# Substitutions in a minibinder against an Adhaeribacter DUF3857 protein

The target is a DUF3857 domain-containing protein from Adhaeribacter, and the sequence used may be one domain of it. Its binding site combines largely hydrophobic side chains on β-strands with loops bearing polar, charged and nonpolar residues.

Target sequence: MFRQLLHFRSILFILLGLSSGATAQNLTKHDWSVGEVILTDGDTLKGAVSYYFQKELIQVKNANGFIQTFSPVNVTHFRVFNEQRQEFQTFRPFRYAPNPEEPTFKTPAFFEVVTEGKYTLIKRSCYVIRNLDPVPAYATHGQYYESYSVTRKKSDLNSYQLARLNAYFLYTPENKLIPLRHPKKNLEDLYQDKSVPMKAFIRQRNLSYKNPVALTRVVQYFNHL

Starting binder, with 63 residues and two helices: SKEEEREELKLMIEIVEEMRNRAEEQIKIAKSEGNDEMTSILIDKRDIANKLLEGLQKELKDV

Modelled complex:
Amino acid sequence: MFRQLLHFRSILFILLGLSSGATAQNLTKHDWSVGEVILTDGDTLKGAVSYYFQKELIQVKNANGFIQTFSPVNVTHFRVFNEQRQEFQTFRPFRYAPNPEEPTFKTPAFFEVVTEGKYTLIKRSCYVIRNLDPVPAYATHGQYYESYSVTRKKSDLNSYQLARLNAYFLYTPENKLIPLRHPKKNLEDLYQDKSVPMKAFIRQRNLSYKNPVALTRVVQYFNHL
Amino acid sequence: SKEEEREELKLMIEIVEEMRNRAEEQIKIAKSEGNDEMTSILIDKRDIANKLLEGLQKELKDV
């Protein structure tokens, strides 16, 4: 079962020269010209990085053009330079349950580190299949995501579409991975004695737990307390 | 362009095929564990992926 959070896309610096719809390869991978991969044996590889997120593989292309391929079990982390933000982005492997109805079935995957601290906010982009419902665009915008639609002009049945969704998780000091399927409840359960200053911060800044930028600021503030 | 649209459709088909195939793997695991509720959920997921594949394949023919 997948979650839907209410947000709208506002910017995309599109991200980056990874233009949606400009090439078919944008549907299956992210590419970065500058990256660094740290392997579990301690070796560091440098070069252009391609992340094939449906297959959970990365490829590193060195200066000589040689390509090496790795899965999450081979990699301690990898870093890529985000030119829009002028900073490195870090990806770390974690084991997670891709199906929330099956919490004990876990598989390794790469997650982008959004902000680090005592509690580390991470995210994963994945494909889901949605039933196109004529009813509410508003109700389907629970998380920041890109969607890709299929037009079903040959059928009277409900349309399905392939969509891309960002799912957020919190990595705790106890080495637990908490899916933020209900971010307000999930985080409030952790605040304990910090609940009053957290609620004041969120109210004063008019932050929404359903907005990924605001969610990041909430976690950063929580880590600061 | 038509060629770009055809390439996008082929790639979407590959993605959905992979999702269907993973559901098939997960069905086998859920059945081996006797988890009937999860088996039913995964069968629905596979069937939805197959319906989407049919639509994508028809759309590819029309391009």
């Amino acid at each position: 079962m997948f979650r839907q959070l209410l947000h709208f896309r506002s910017i995309l610096f599109i991200l980056l020269g990874l233009s949606s719809g400009a090439t078919a390869q944008n549907l299956t991978k992210h590419d970065w010209s500058v990256g660094e991969v740290i392997l579990t044996d301690g070796d560091t590889l440098k070069g252009a990085v391609s992340y094939y997120f449906q297959k959970e593989l990365i490829q590193v292309k060195n200066a000589n053009g040689f390509i090496q391929t790795f899965s999450p079990v081979n990699v301690t982390h990898f870093r890529v330079f985000n030119e829009q933000r002028q900073e490195f982005q870090t990806f770390r492997p974690f084991r997670y349950a891709p199906n929330p109805e099956e919490p004990t079935f876990k598989t390794p995957a790469f997650f982008e580190v959004v902000t680090e601290g005592k509690y580390t906010l991470i995210k994963r982009s994945c494909y889901v299949i949605r039933n196109l419902d004529p009813v509410p665009a508003y109700a389907t915008h629970g998380q920041y995501y890109e969607s890709y639609s299929v037009t079903r002009k040959k059928s009277d049945l409900n349309s399905y579409q392939l969509a891309r969704l960002n799912a957020y998780f919190l990595y705790t000091p106890e080495n637990k991975l908490i899916p933020l399927r209900h971010p307000k409840k999930n985080l409030e359960d952790l605040y304990q004695d910090k609940s009053v200053p957290m609620k004041a911060f969120i109210r004063q800044r008019n932050l929404s737990y359903k907005n990924p930028v605001a969610l990041t600021r909430v976690v950063q503030y929580f880590n600061h307390l | 362009s038509k060629e770009e649209e055809r390439e996008e459709l082929k790639l979407m088909i590959e993605i959905v095929e992979e999702m269907r195939n993973r559901a098939e793997e997960q069905i086998k695991i859920a059945k081996s564990e006797g988890n009937d509720e999860m088996t039913s959920i995964l069968i629905d997921k596979r069937d939805i992926a197959n319906k989407l594949l049919e639509g994508l394949q028809k759309e590819l023919k029309d391009v």

None of these binders has been made or assayed, and all structures and binding effects are computed.

At the start, binder helix 1 lays L11, M12, I15, V16 and M19 across target L27, T28, Y127, V128, I129 and L162, while binder Q26 and I29 meet target F105. Helix 2 reaches target E101, E102, I129, Y160 and L162. Each mutant is built from and compared with the running best, initially this design.

## L11->T

What happens when a helix 1 leucine becomes a smaller, polar threonine?

Prediction: The substitution is predicted to be harmless, and the running best stays. Binder L11 rests against target L27 and T28, whereas T11 keeps only L27. Binder I15 also trades target T28 for Q54. The full bulk of leucine appears unnecessary here.

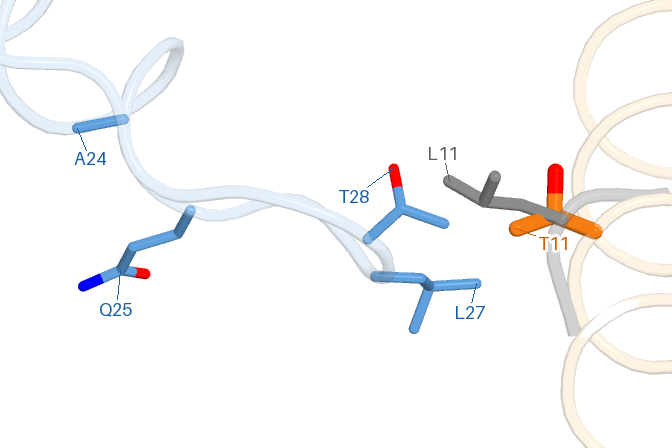
Binder L11->T, with the old side chain gray, the new one orange, and target A24, Q25, L27 and T28 blue. Throughout, dashed lines are the polar contacts of just the one model drawn; the text counts only contacts that most of the models share.

## I15->F + E18->M + A49->P + D62->E

How does the binder respond to two substitutions in each helix?

Prediction: This set is expected to be very harmful. Binder I15 originally contacts target L27, T28, Y127 and L162, and binder E18 meets target Q54. Binder A49 grazes target I129, while D62 has no lasting partner. The mutant cannot be placed reliably on the target. Phenylalanine may crowd the interface, or proline may disrupt helix 2, but neither effect is isolated.

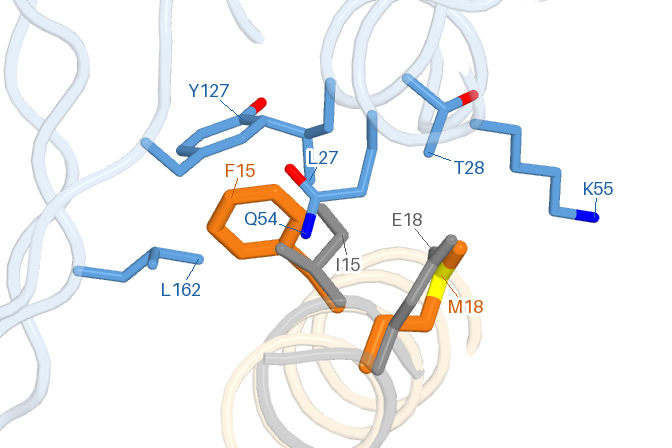
Binder I15->F + E18->M overlaid on the earlier pose, beside target L27, T28, Q54, Y127 and L162.

## L11->H

What does histidine do at binder position 11?

Prediction: On its own, it is predicted to be very harmful. Leucine's packing against target L27 and T28 gives way to an uncertain binding arrangement. Since threonine is tolerated, polarity alone is an unlikely cause, and the rigid ring may simply fit poorly.

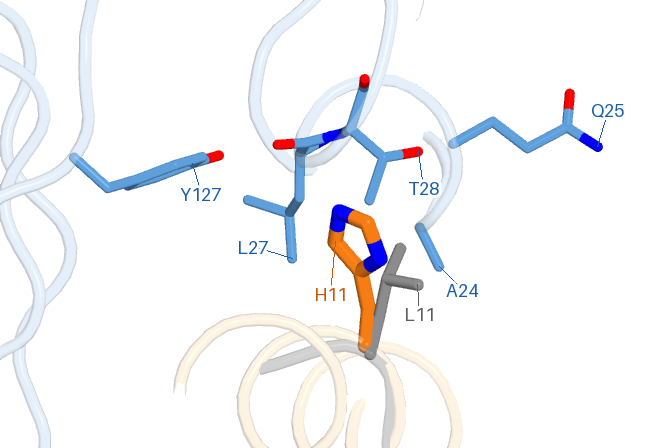
Binder L11->H overlaid on the earlier pose, near target L27, T28 and Y127.

## I15->H + E18->Q + I41->L + E59->D

What follows when histidine at binder position 15 accompanies three conservative substitutions?

Prediction: The computed effect is very harmful. Before the change, binder I15 sits among target L27, T28, Y127 and L162, and binder E18 touches target Q54. Binder I41 only brushes target N99, and E59 makes no stable contact. The mutant's contacts cannot be trusted. A polar ring in the mostly nonpolar surroundings of position 15 is a plausible cause, though unproven.

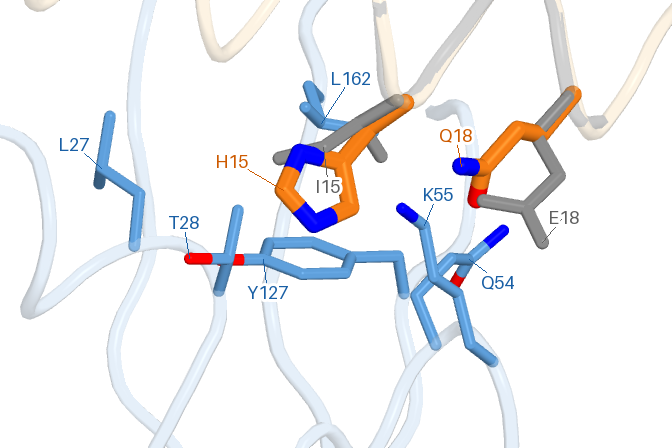
Binder I15->H + E18->Q overlaid on the earlier pose, with target L27, Q54, Y127 and L162.

## M19->I

How does branched isoleucine compare with flexible methionine against the target strand?

Prediction: Isoleucine is predicted to be helpful, and this mutant becomes the running best. Both side chains contact target Y127, V128 and I129, so the stiffer one may fit the same surface at a lower cost in flexibility. Elsewhere, binder A30 gains target F105, and binder R22 reaches target E56 while approaching the like-charged R124. Binder L11, I48 and K51 lose target T28, I129 and Y160, respectively.

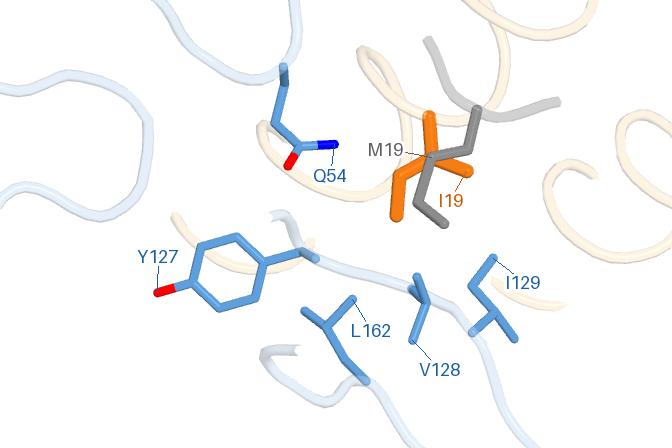
Binder M19->I beside target Y127, V128 and I129.

## I19->M + N35->S + M38->H + I48->L

What if methionine returns, together with substitutions in the binder's loop and helix 2?

Prediction: The combination is modelled as very harmful. Binder positions 19 and 48 keep their partners, but S35 lacks the faint contacts of N35. Binder M38 lies against target N99, E102 and F105, whereas H38 retains only E102. The binder also shifts, separating its E18 and R22 from target K55 and E56. Reduced loop packing may compound the loss of isoleucine.

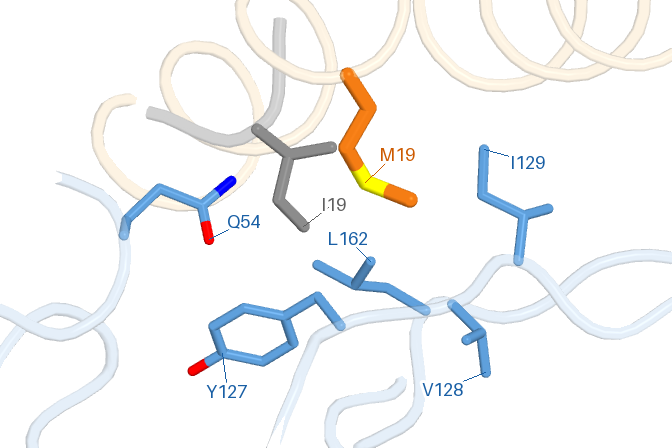
Binder I19->M beside target Y127, V128 and I129.

## E4->W + I15->L + I19->W + R22->S

How does helix 1 fare with two tryptophans, a leucine and a serine?

Prediction: Together they are predicted to be very harmful. Binder E4 has no regular partner, but I15 and I19 cover the target's hydrophobic patch around Y127, and binder R22 meets target E56. No dependable placement emerges for the mutant. Tryptophan may be too large for position 19, although the other substitutions could contribute.

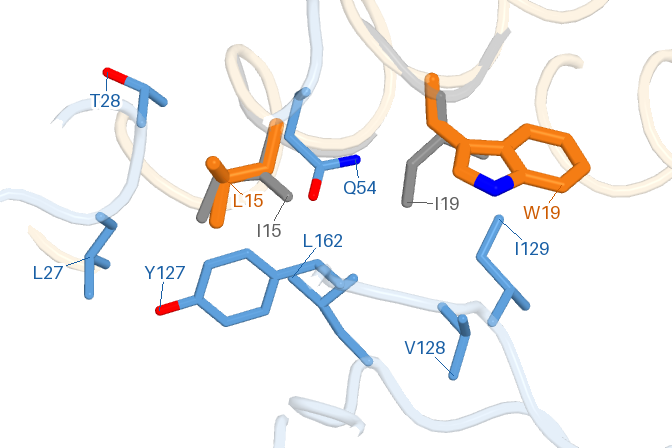
Binder I15->L + I19->W overlaid on the earlier pose, with target T28, Y127, V128, I129 and L162.

## E37->K

What does reversing a charge early in helix 2 do?

Prediction: The reversal is expected to be helpful, and K37 joins I19 in the running best. Binder E37 holds a negative charge close to target E102. Lysine keeps the packing and forms a salt bridge with that glutamate, so the gain probably comes from turning repulsion into attraction.

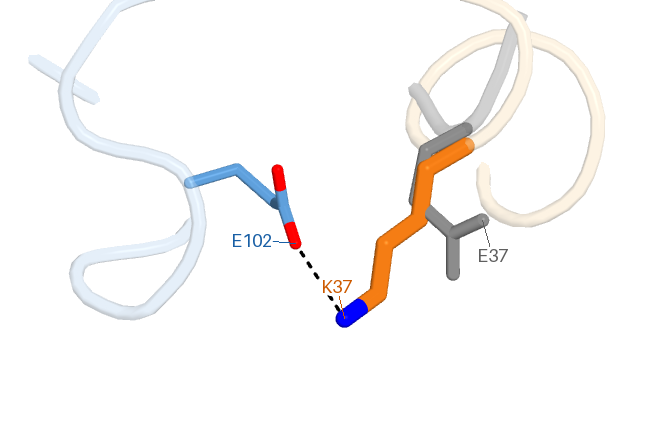
Binder E37->K next to target E102.

## E14->P

What is the effect of a proline within helix 1?

Prediction: It is computed to be harmless, but is not kept. Binder E14 only grazes target T28, and P14 has no persistent contact, while binder I15 picks up target L27. Proline usually strains a helix, and the contacts do not explain why it is tolerated here.

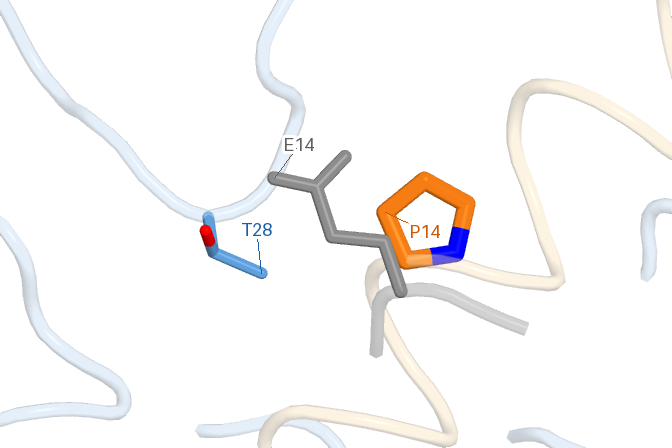
Binder E14->P near target T28.

## E5->D + E18->Q + L52->S + K58->E

What happens when three charged residues change and a leucine becomes serine?

Prediction: These substitutions are predicted to be harmful. Binder D5 gains a salt bridge to target R152, and binder Q18 adds target T28 to Q54 and K55. Position 58 stays out of contact. However, binder L52 packs against target I129, which S52 hardly reaches, and binder V16 loses target L162. The lost hydrophobic packing seems to outweigh the new polar contacts.

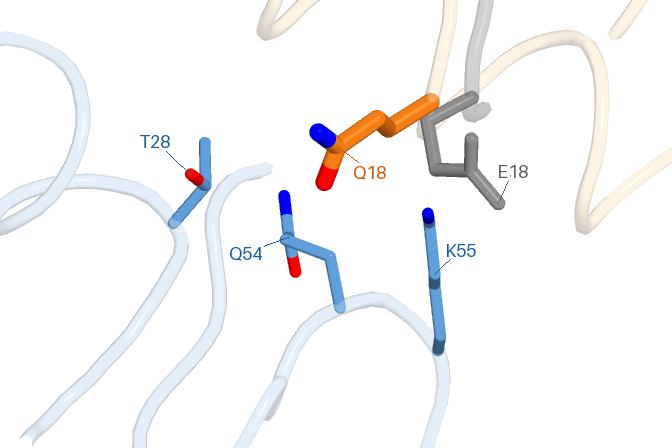
Binder E18->Q with target T28, Q54 and K55.

## E14->Q

Does the charge at binder position 14 matter?

Prediction: Removing it is modelled as harmless, leaving the running best unchanged. Binder Q14 rests on target A24 in place of glutamate's slight touch on T28, and binder E18 gains a hydrogen bond to target T28. These additions at the rim apparently count for little.

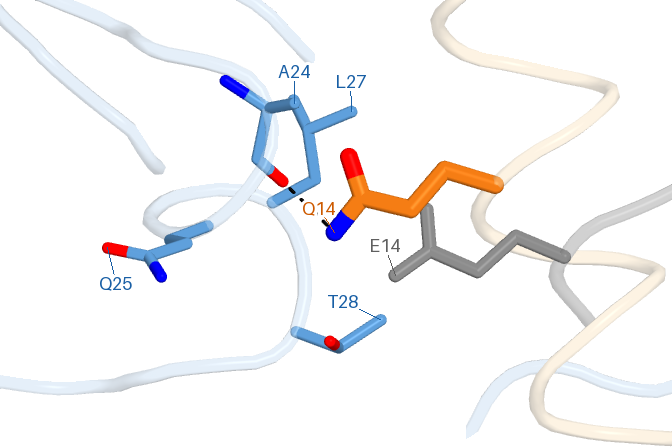
Binder E14->Q near target A24, Q25, L27 and T28.

## E8->K + E18->Q + Q26->H + L42->I

How do substitutions spread along the interface add up?

Prediction: Their net effect is predicted to be harmless, and none is carried forward. Binder K8 loses a marginal contact with target V150, while binder Q18 adds target T28. Binder positions 26 and 42 both keep target F105, and H26 also reaches target T107. The binder shifts, and small gains and losses may cancel.

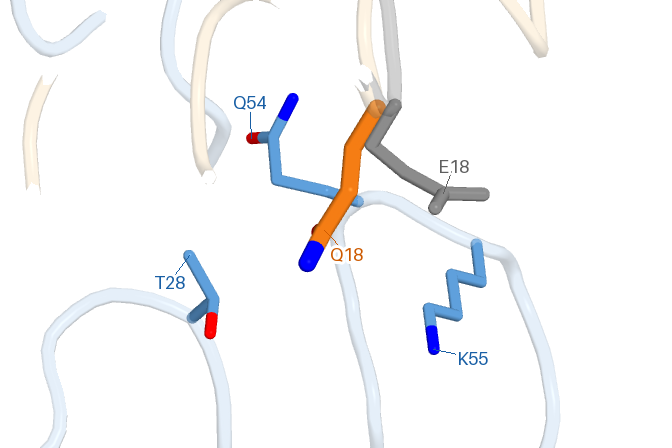
Binder E18->Q beside target T28, Q54 and K55.

## N50->Q

What comes of lengthening an amide side chain in helix 2?

Prediction: The change is expected to be harmless, and the running best stands. Neither side chain engages the target consistently, which probably explains the result. Binder I15 gains target L27 without evident benefit.

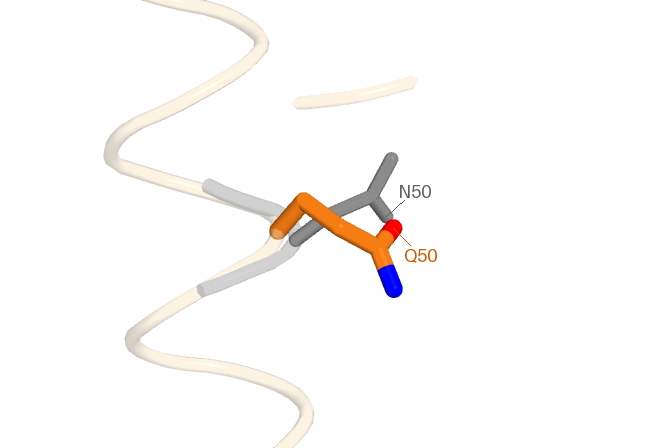
Binder N50->Q, with no target residue near enough to draw.

## G55->K

What if a glycine late in helix 2 becomes lysine?

Prediction: This too is predicted to be harmless, and glycine stays. Binder G55 has no stable partner, and the lysine merely skims target T151. Lysine generally suits helices better than glycine, but it seems to add little to this interface.

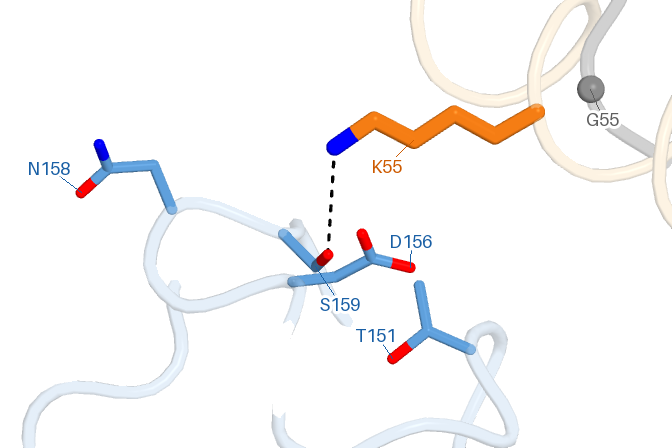
Binder G55->K near target T151, D156, N158 and S159.

## L11->N + R22->K + Q26->Y + M38->A

How does the binder fare with three substitutions along helix 1 and an alanine in helix 2?

Prediction: The set is predicted to be helpful, and all four enter the running best. Binder Q26 contacts only target F105, whereas Y26 packs against target P98, F105 and T107 and hydrogen-bonds to T107. Binder K22 replaces arginine's glancing contacts with packing on target K55 and a hydrogen bond to its backbone.

Binder N11 keeps target L27, and binder A38 keeps target E102 and F105 while giving up N99. Binder I15 also gains target L27, and binder E18 hydrogen-bonds to target T28. Tyrosine's ring and hydroxyl plausibly suit their mixed surroundings, but no single substitution can take the credit.

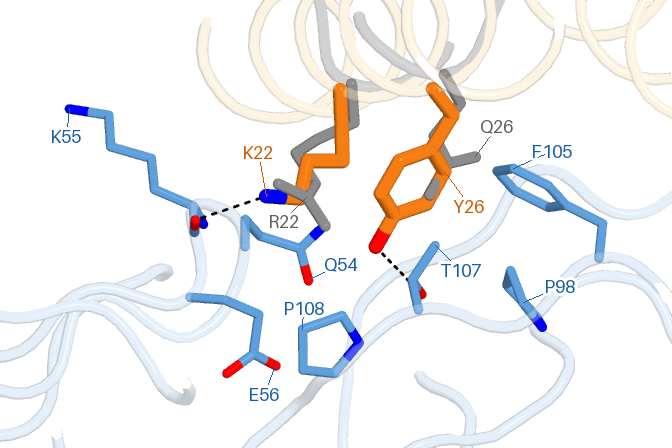
Binder Q26->Y + R22->K with target K55, E56, P98, F105 and T107.

## M12->Q

What happens when glutamine replaces a methionine in helix 1?

Prediction: The computed effect is harmless, and methionine is retained. Binder Q12 preserves the contact with target L162, adds target Y148 and hydrogen-bonds to the backbone of target S149. Binder E8 gains a hydrogen bond to target Y148, and binder E18 a salt bridge to target K55. The cost of stripping water from these polar groups may offset their new bonds.

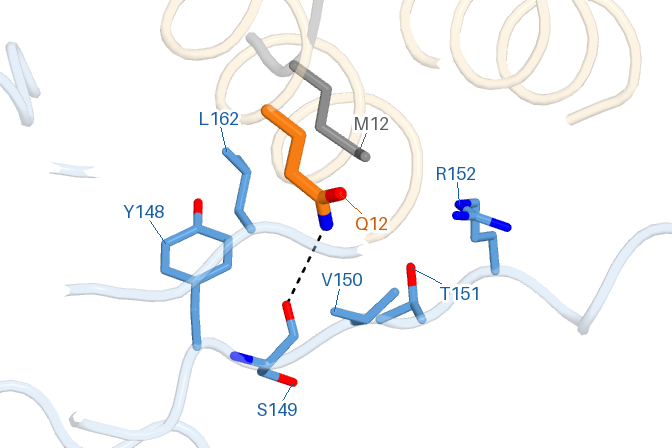
Binder M12->Q beside target Y148, S149 and L162.

## The overall best design

The best design carries L11->N + M19->I + R22->K + Q26->Y + E37->K + M38->A. Together these are predicted to be very helpful relative to the start, and the interface is modelled with confidence.

Final sequence: SKEEEREELKNMIEIVEEIRNKAEEYIKIAKSEGNDKATSILIDKRDIANKLLEGLQKELKDV

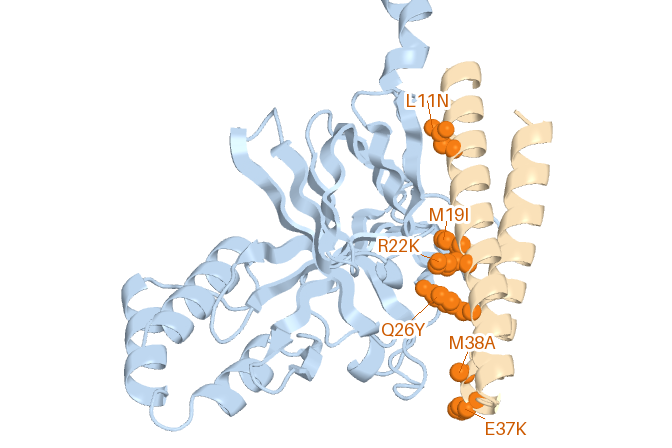
The whole final complex, with the target pale blue, the binder pale orange and side chains that differ from the start as orange spheres.

## What this target wants from a binder

The predictions favor medium-sized hydrophobic side chains against target Y127, V128, I129 and L162, supplied by binder I15, V16, I19 and L52. The clearest evidence is for isoleucine over methionine at position 19. They also favor lysine over glutamate at binder position 37, beside target E102, although the final model shows packing there without the salt bridge.

Target F105 is surrounded by binder Y26, I29, A30, A38 and L42, while binder E18, K22 and Y26 hydrogen-bond to target T28, K55 and T107, respectively. Support for binder N11, K22, Y26 and A38 applies to them as a group. Binder positions 12, 14, 50 and 55 tolerate the replacements tried, so extra contacts alone do not ensure better predicted binding.

The predictions disfavor histidine at binder position 11, where smaller polar side chains are accepted. Less certainly, because these come from combined substitutions, they argue against rings at positions 15 and 19, proline at 49 and serine at 52.